Client: The target is a Streptomyces FAD-binding FR-type domain-containing protein, possibly one domain of it: MTMTPAEAPSPEVQIVQVDATGTALLAVVVRCLATTRLGARFRCSSPDGQAVDLVLAEIRRYPQVPVDEVDPPHGARLVLTGAGADDLHFKPGDVLRGTNPTP

The starting antibody Fv is: VH: QVQLQQSGPRLVRPSQTLSLTCAISGDSVSKDDDVWSWIRQSPSRGLEWLGRTFYMKSWINDYAVSVKSRITVNPDTSRNQFTLQLNSVTPEDTALYYCARADIRISPWGDVYDYWGQGTLVTVSS VL: QSALTQPASVSGSPGQSITISCTGTSSDVERIYGVSWYQQHPDKAPKVLLYEVSKRASGVSSRFSGSKSGNTASLTISGLQAEDQADYHCSSSTRSSLVVFGGGTKLTVL

Folding the sequences together gives this model.
Amino acid sequence: MTMTPAEAPSPEVQIVQVDATGTALLAVVVRCLATTRLGARFRCSSPDGQAVDLVLAEIRRYPQVPVDEVDPPHGARLVLTGAGADDLHFKPGDVLRGTNPTP
Amino acid sequence: QVQLQQSGPRLVRPSQTLSLTCAISGDSVSKDDDVWSWIRQSPSRGLEWLGRTFYMKSWINDYAVSVKSRITVNPDTSRNQFTLQLNSVTPEDTALYYCARADIRISPWGDVYDYWGQGTLVTVSS
Amino acid sequence: QSALTQPASVSGSPGQSITISCTGTSSDVERIYGVSWYQQHPDKAPKVLLYEVSKRASGVSSRFSGSKSGNTASLTISGLQAEDQADYHCSSSTRSSLVVFGGGTKLTVL
Repeated sequence: MTMTPAEAPSPEVQIVQVDATGTALLAVVVRCLATTRLGARFRCSSPDGQAVDLVLAEIRRYPQVPVDEVDPPHGARLVLTGAGADDLHFKPGDVLRGTNPTP
Repeated sequence: QVQLQQSGPRLVRPSQTLSLTCAISGDSVSKDDDVWSWIRQSPSRGLEWLGRTFYMKSWINDYAVSVKSRITVNPDTSRNQFTLQLNSVTPEDTALYYCARADIRISPWGDVYDYWGQGTLVTVSS
Repeated sequence: QSALTQPASVSGSPGQSITISCTGTSSDVERIYGVSWYQQHPDKAPKVLLYEVSKRASGVSSRFSGSKSGNTASLTISGLQAEDQADYHCSSSTRSSLVVFGGGTKLTVL
């Protein structure tokens, strides 16, 4: 079963619900589409052209149990921190794709 | 209405492969929100989850640690069904086998099995 | 032996309330990552009663309720009726998002 660890799937989550937004914090409930690990980084540009650079700071599974990763097909509550957290006006259905931290 | 219809042999000899099929109507095996699982039941072990298959951008399989080396769960989109193959069976694999669906729209937090097949009693014996 | 422990049997009389426990006994399920409860009558497939600890599945009587304290989930059946005589199974996700079932509880209505 053990393969060369050169290719891990990129983290990917679909927003189900936005719990909170602030200038440097985004809290969302998501459906996991690909394994997403604590410390994953999500970068993009807002419609206004501003940089969005978020780091996954917390993953909790129901009911509020902190974990280091979440796997398909299940959901989690995520806390993301960083630049542009409030800029994208995230809504249900939006998909976040990023990069898991290197081991 | 979703229905799961099981088929397969009821007697399998030790060391051979147990193969069962679960035909789906009223739903699609490839639907993004659906998770398709095999669960077995015996007097000594109760209900025992064996594994699942589901489509989420690609096909993903998860298997119970106890059977991971011997099990394969395969979707068949052309026939709208999924199968269980359990290799190298022993009498300990004698059980009532169920297929079941979990719909992550009902709960994204874990598998909630809202539809079950009728069950197939498989005896492993020489 | 199951990673989720249930009593082997419980009994009650019509009209009484009974509670069935489900306790995570390994580190993989000690926190109880969501809990579902299933009812199974003889020669029938299991039928989901509750999920997410306390949410009732469609069509399930409010006589069935669920709760969790620490690593123990509980199913309570109030106003016990003869048709409640069945096997009851709990289920939880593991830490790695796999699925486990408890050993099952036979409920007898006297």

Where do they meet?

Consultant: On target strands bearing V29, R31, R61 and G75, and loops including Y62 to V65 and E69 to H74. HC and LC mark the antibody's heavy and light chains, and each chain is numbered sequentially. HC W109 lies against target V29, Y62, G75 and A76, HC F54 covers target P72 and P73, and the LC loops meet target R61 to V65. All structures and outcomes here are predictions, so experiments might show something different.

Client: Call the best design so far the template. How does the first trial, HC P108L + D111E, fare?

Consultant: It scores above the start and becomes the template. The leucine keeps the backbone hydrogen bond to target G75 and adds packing against R31 and G75. That may outweigh the hydrogen bonds to target H74 lost with the longer glutamate, though neither swap is isolated.

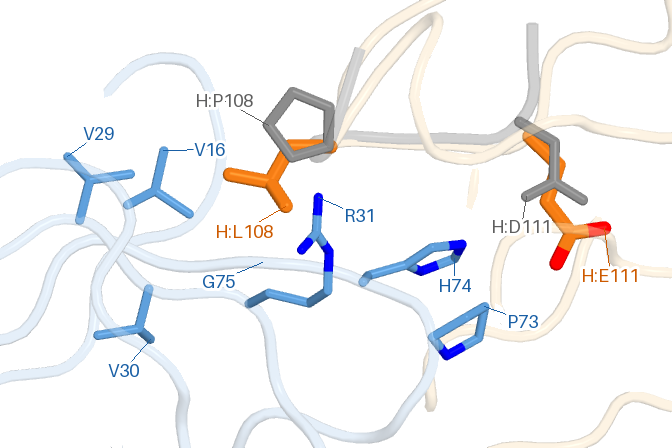
HC P108L + D111E near target R31, H74 and G75, with old side chains gray, new ones orange and target residues blue. Throughout, dashed lines are the polar contacts of just the one model drawn; the text counts only contacts that most of the models share.

Client: What about LC G34L + E52I?

Consultant: The pair is computed to be unfavorable. Both new side chains rest against target Y62, but isoleucine cannot replace the glutamate's hydrogen bond there, and LC Y33 loses contact with target R61 and V67.

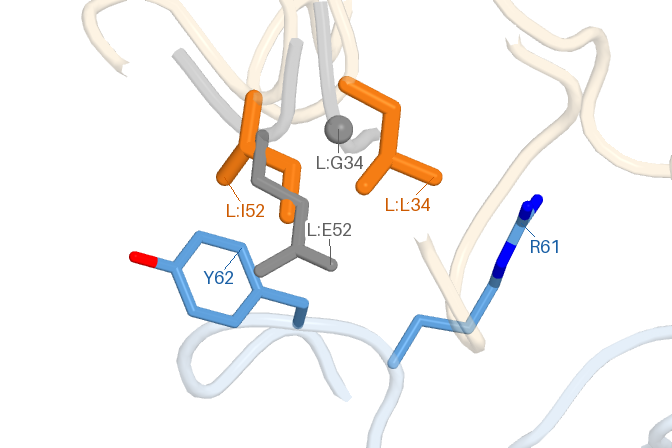
LC G34L + E52I beside target R61 and Y62.

Client: And LC R95K + S97L?

Consultant: That scores below the template. Both original residues only graze the target. The antibody now sits differently, with the leucine against target Y62 and P63 and the lysine lacking a stable partner.

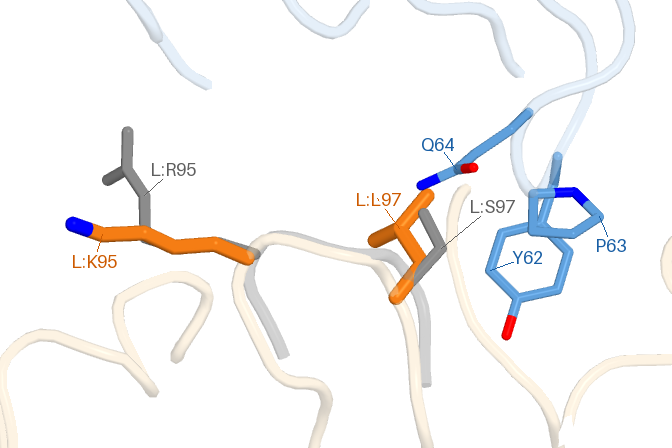
LC R95K + S97L near target Y62, P63 and Q64, with the old binder overlaid on the new pose.

Client: What does HC V35K + L108F do?

Consultant: It is strongly disfavored by the calculation. The valine touches target P73 and the leucine R31 and G75, but the variant has no reliable placement. Charge beside a proline or crowding by the new ring could be responsible.

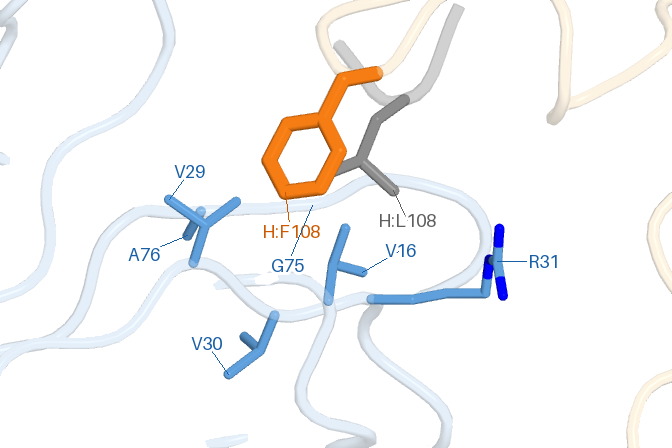
HC L108F near target V29, R31 and G75, overlaid on the template's pose.

Client: How about HC V35L + M56W + W109L?

Consultant: It is predicted to bind more weakly, in another orientation. HC positions 35 and 56 leave target P73 for the stretch from R61 to V67. HC L109 touches target V16 and V29, giving up the tryptophan's contacts with Y62, G75 and A76.

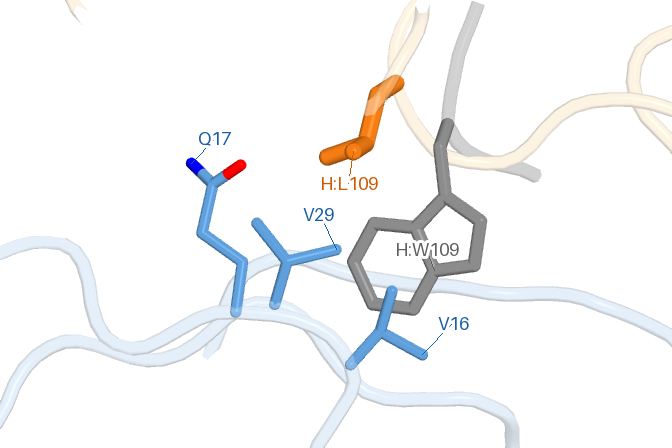
HC W109L near target V16 and V29, with the old binder overlaid on the new pose.

Client: And HC M56Y + W109V + E111I?

Consultant: This trial scores far below the template. No dependable pose emerges, but valine seems too small to span the tryptophan's patch. The methionine's fit against target L33 and P73 may also suffer.

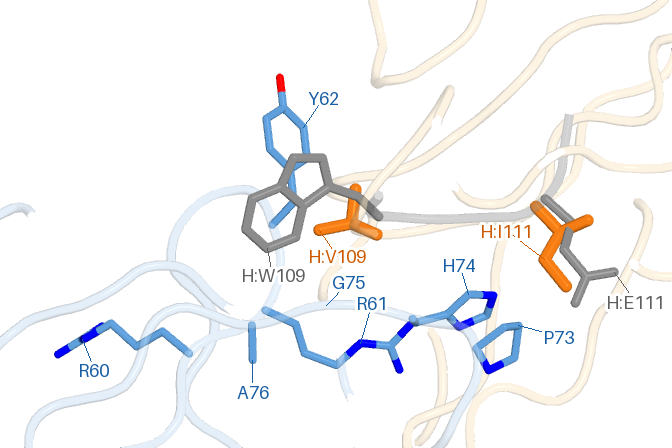
HC W109V + E111I near target Y62, H74 and G75, overlaid on the template's pose.

Client: What happens with HC R52L + LC S93V + LC S97E?

Consultant: The calculation strongly disfavors it. All three original residues lightly brush target H74, and the new contacts are uncertain. The glutamate would sit near target D71, so repulsion between acids is one possible cause.

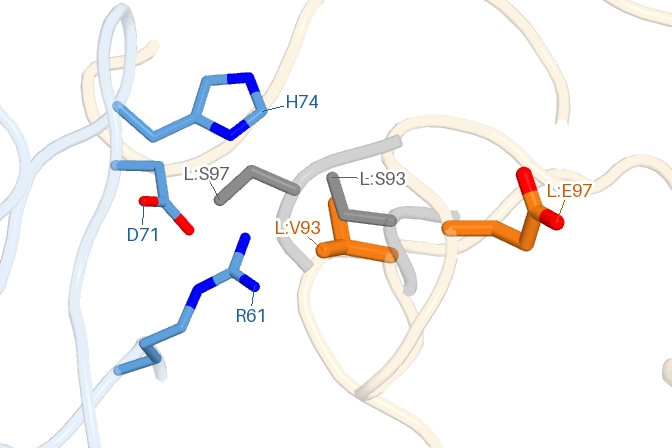
LC S93V + S97E near target R61, D71 and H74, overlaid on the template's pose.

Client: And HC W109I + LC R31L?

Consultant: Much weaker binding is predicted. The antibody shifts, and the isoleucine retains only target V29 from the tryptophan's broad footprint. The leucine loses the arginine's contact with target V65 and finds no lasting substitute.

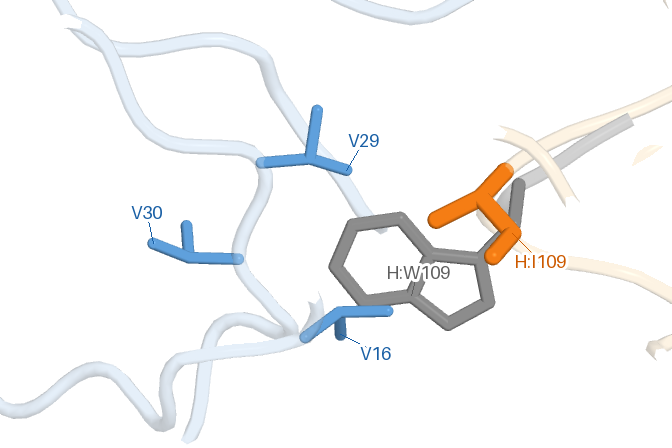
HC W109I near target V16, V29 and V30, with the old binder overlaid on the new pose.

Client: How does HC R52H + HC L108Q + LC S97Q compare?

Consultant: It scores far below the template. Without a trustworthy pose the cause is unclear, though polar glutamine may poorly replace the leucine against target R31 and G75.

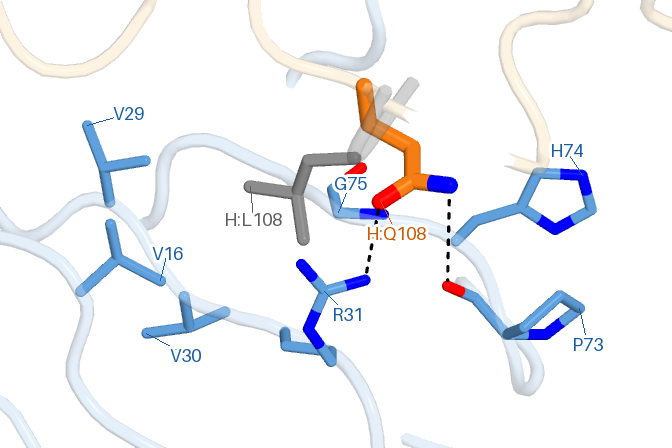
HC L108Q near target V29, R31 and G75.

Client: What of LC E52Y + S97W?

Consultant: It is computed to be very unfavorable. The variant cannot be placed with confidence. It removes the glutamate that hydrogen-bonds to target Y62 and puts a bulky ring where serine skims target D71 and H74, and either might disturb the fit.

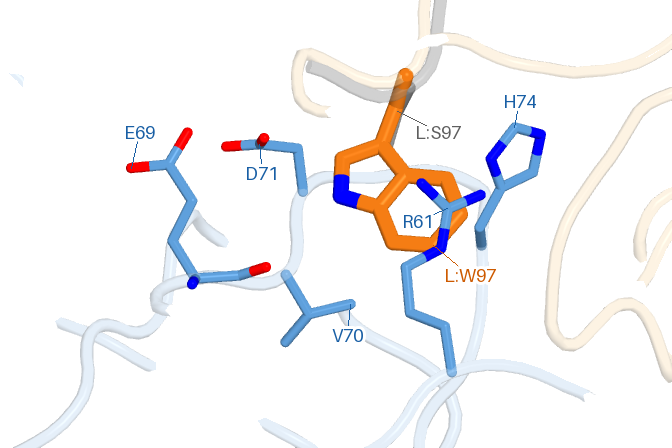
LC S97W near target E69, D71 and H74, overlaid on the template's pose.

Client: And HC F54E + LC R95L?

Consultant: These swaps are heavily disfavored by the calculation. There is no reliable structure to inspect, but aromatic rings stack well on prolines, so a carboxylate plausibly suits target P72 and P73 poorly. Losing the arginine near target D68 could contribute.

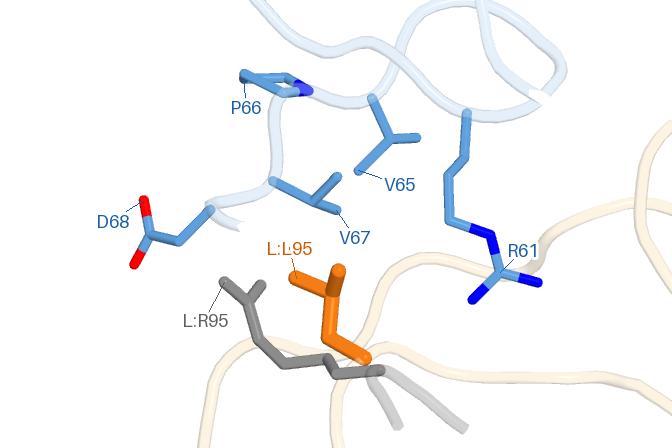
LC R95L near target R61, V67 and D68, overlaid on the template's pose.

Client: What comes of HC I104P + LC R95S?

Consultant: It is predicted to bind far more weakly. The isoleucine's packing on target R31 disappears, and in the altered pose the proline merely grazes target R61 and the serine Q64. Proline may distort the HC loop.

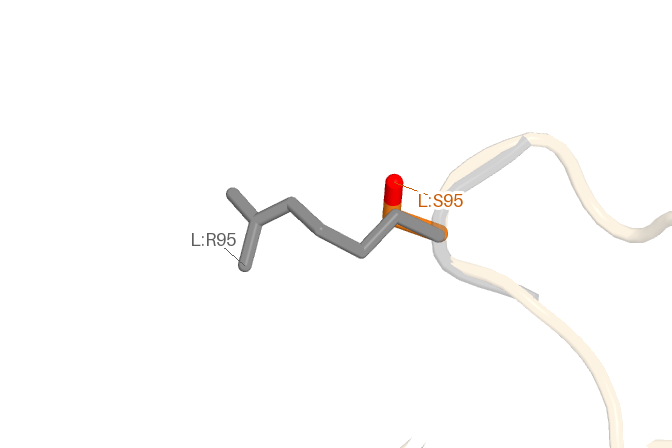
LC R95S, with the old binder overlaid on the new pose.

Client: How about HC R52L + LC S93W?

Consultant: That scores far below the template. The tryptophan gains packing on target R61, but LC Y33 and LC T94 lose their hold on it, and the leucine lacks the arginine's light touch on target P72 to H74. Hydrogen bonds also form elsewhere, so the contacts don't explain so large a drop.

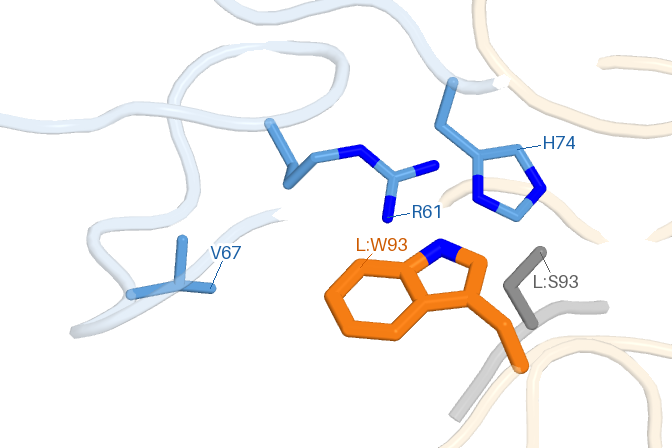
LC S93W beside target R61, V67 and H74.

Client: And HC W109I + LC I32Y + LC V53M?

Consultant: The combination is computed to be unfavorable. The tyrosine and methionine gain packing on target V65 and Y62, respectively. HC I109 keeps target Y62 and adds a backbone hydrogen bond to R61, yet loses V29, G75 and A76, again suggesting that the broad tryptophan ring matters.

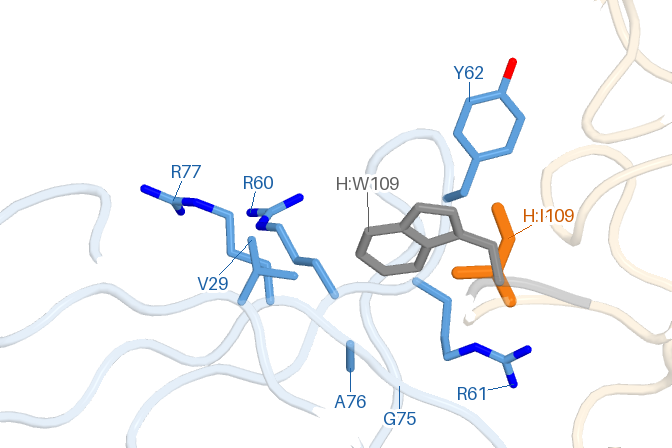
HC W109I among target V29, R61, Y62 and A76.

Client: What does HC G110H + E111D give?

Consultant: It is predicted to bind more tightly and becomes the template. The restored aspartate regains its hydrogen bonds to target H74, which the histidine, like the glycine, hardly touches. The shorter acid seems to fit better, although the histidine's share cannot be separated.

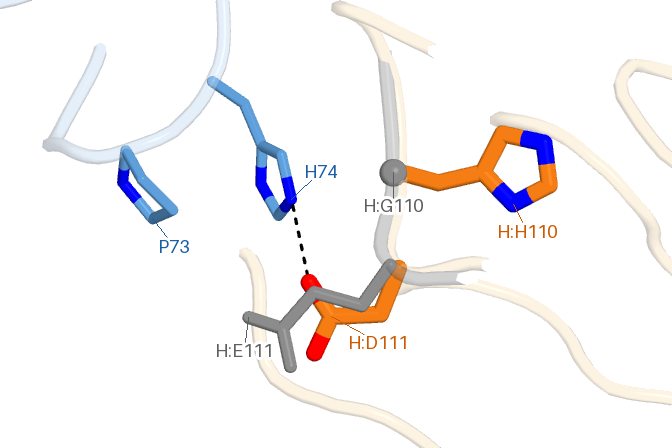
HC G110H + E111D beside target P73 and H74.

Client: And HC S58R + LC I32L + LC S97R?

Consultant: The calculation favors this set, and it is carried forward. LC R97 forms salt bridges with target E69 and D71, which serine cannot do. HC R58 newly reaches target P9, while LC L32 stays peripheral. Charge pairing is a plausible reason, but the swaps are judged together.

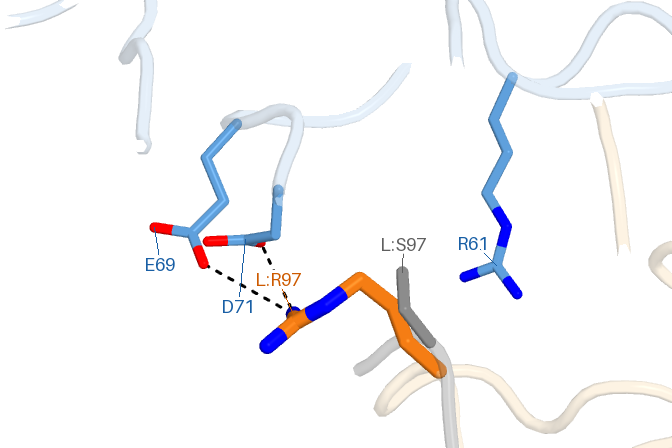
LC S97R beside target R61, E69 and D71.

Client: What about HC D33Y + HC H110Y + LC E52I?

Consultant: It scores below the new template. HC Y110 gains packing on target R61 and a hydrogen bond to the Y62 backbone. Losses may outweigh that: the aspartate's salt bridge to target R31, the glutamate's bond to target Y62, and LC contacts with target R61.

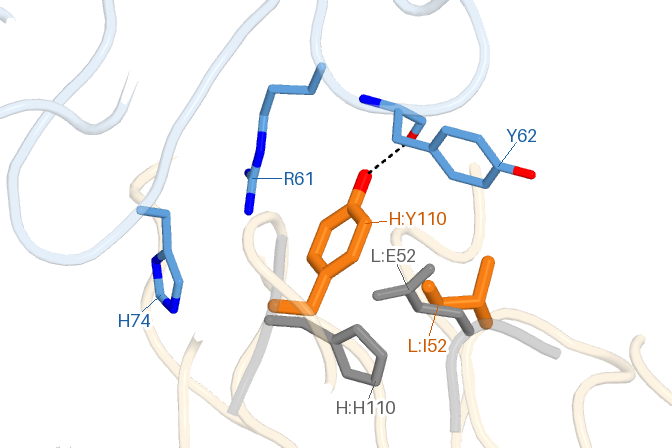
HC H110Y + LC E52I near target R61, Y62 and H74.

Client: And HC D33S + F54M?

Consultant: Weaker binding is predicted. Serine gives up the salt bridge to target R31, and methionine touches target P73 without covering P72 as the ring does. LC R97 also loses its pairing with target E69.

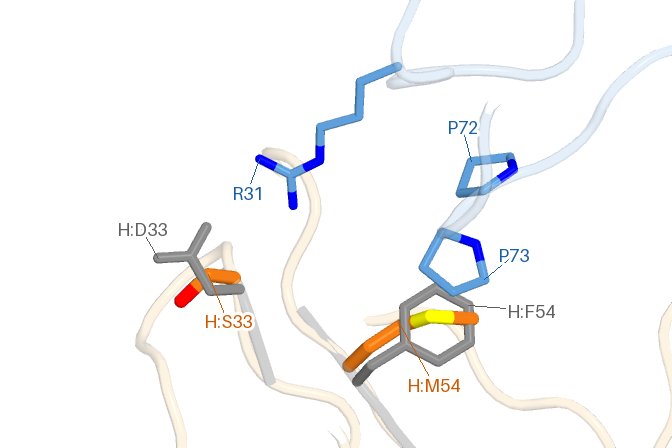
HC D33S + F54M near target R31, P72 and P73.

Client: Which design comes out best overall?

Consultant: The one carrying HC S58R + P108L + G110H and LC I32L + S97R, which scores far above the start and has a confidently predicted interface: VH: QVQLQQSGPRLVRPSQTLSLTCAISGDSVSKDDDVWSWIRQSPSRGLEWLGRTFYMKRWINDYAVSVKSRITVNPDTSRNQFTLQLNSVTPEDTALYYCARADIRISLWHDVYDYWGQGTLVTVSS VL: QSALTQPASVSGSPGQSITISCTGTSSDVERLYGVSWYQQHPDKAPKVLLYEVSKRASGVSSRFSGSKSGNTASLTISGLQAEDQADYHCSSSTRSRLVVFGGGTKLTVL

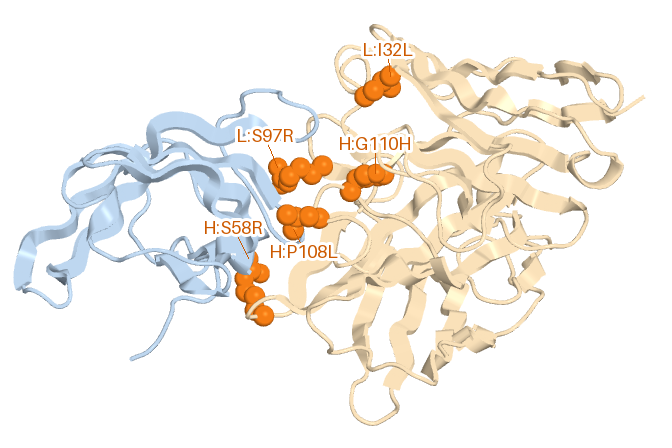
The final complex, with the target pale blue, the binder pale orange and side chains that differ from the start as orange spheres.

Client: So what does this target want from a binder?

Consultant: The predictions favor a hydrophobic center: tryptophan at HC 109 across target V29, Y62, G75 and A76, leucine at HC 108 against target R31 and G75, and an aromatic ring at HC 54 over target P72 and P73, flanked by nonpolar HC V35, M56 and I104.

Around it, they favor matched polar partners: HC D33 for target R31, HC K57 for target E12, HC D111 for target H74, LC E52 for target Y62, and LC R97 for target E69 and D71.

Because the swaps come in groups, each preference is an inference. The predictions argue against shrinking HC W109, adding charge at HC 35 or 54, placing an acid near target D71, or trading the polar contacts of HC D33 and LC E52 for extra packing.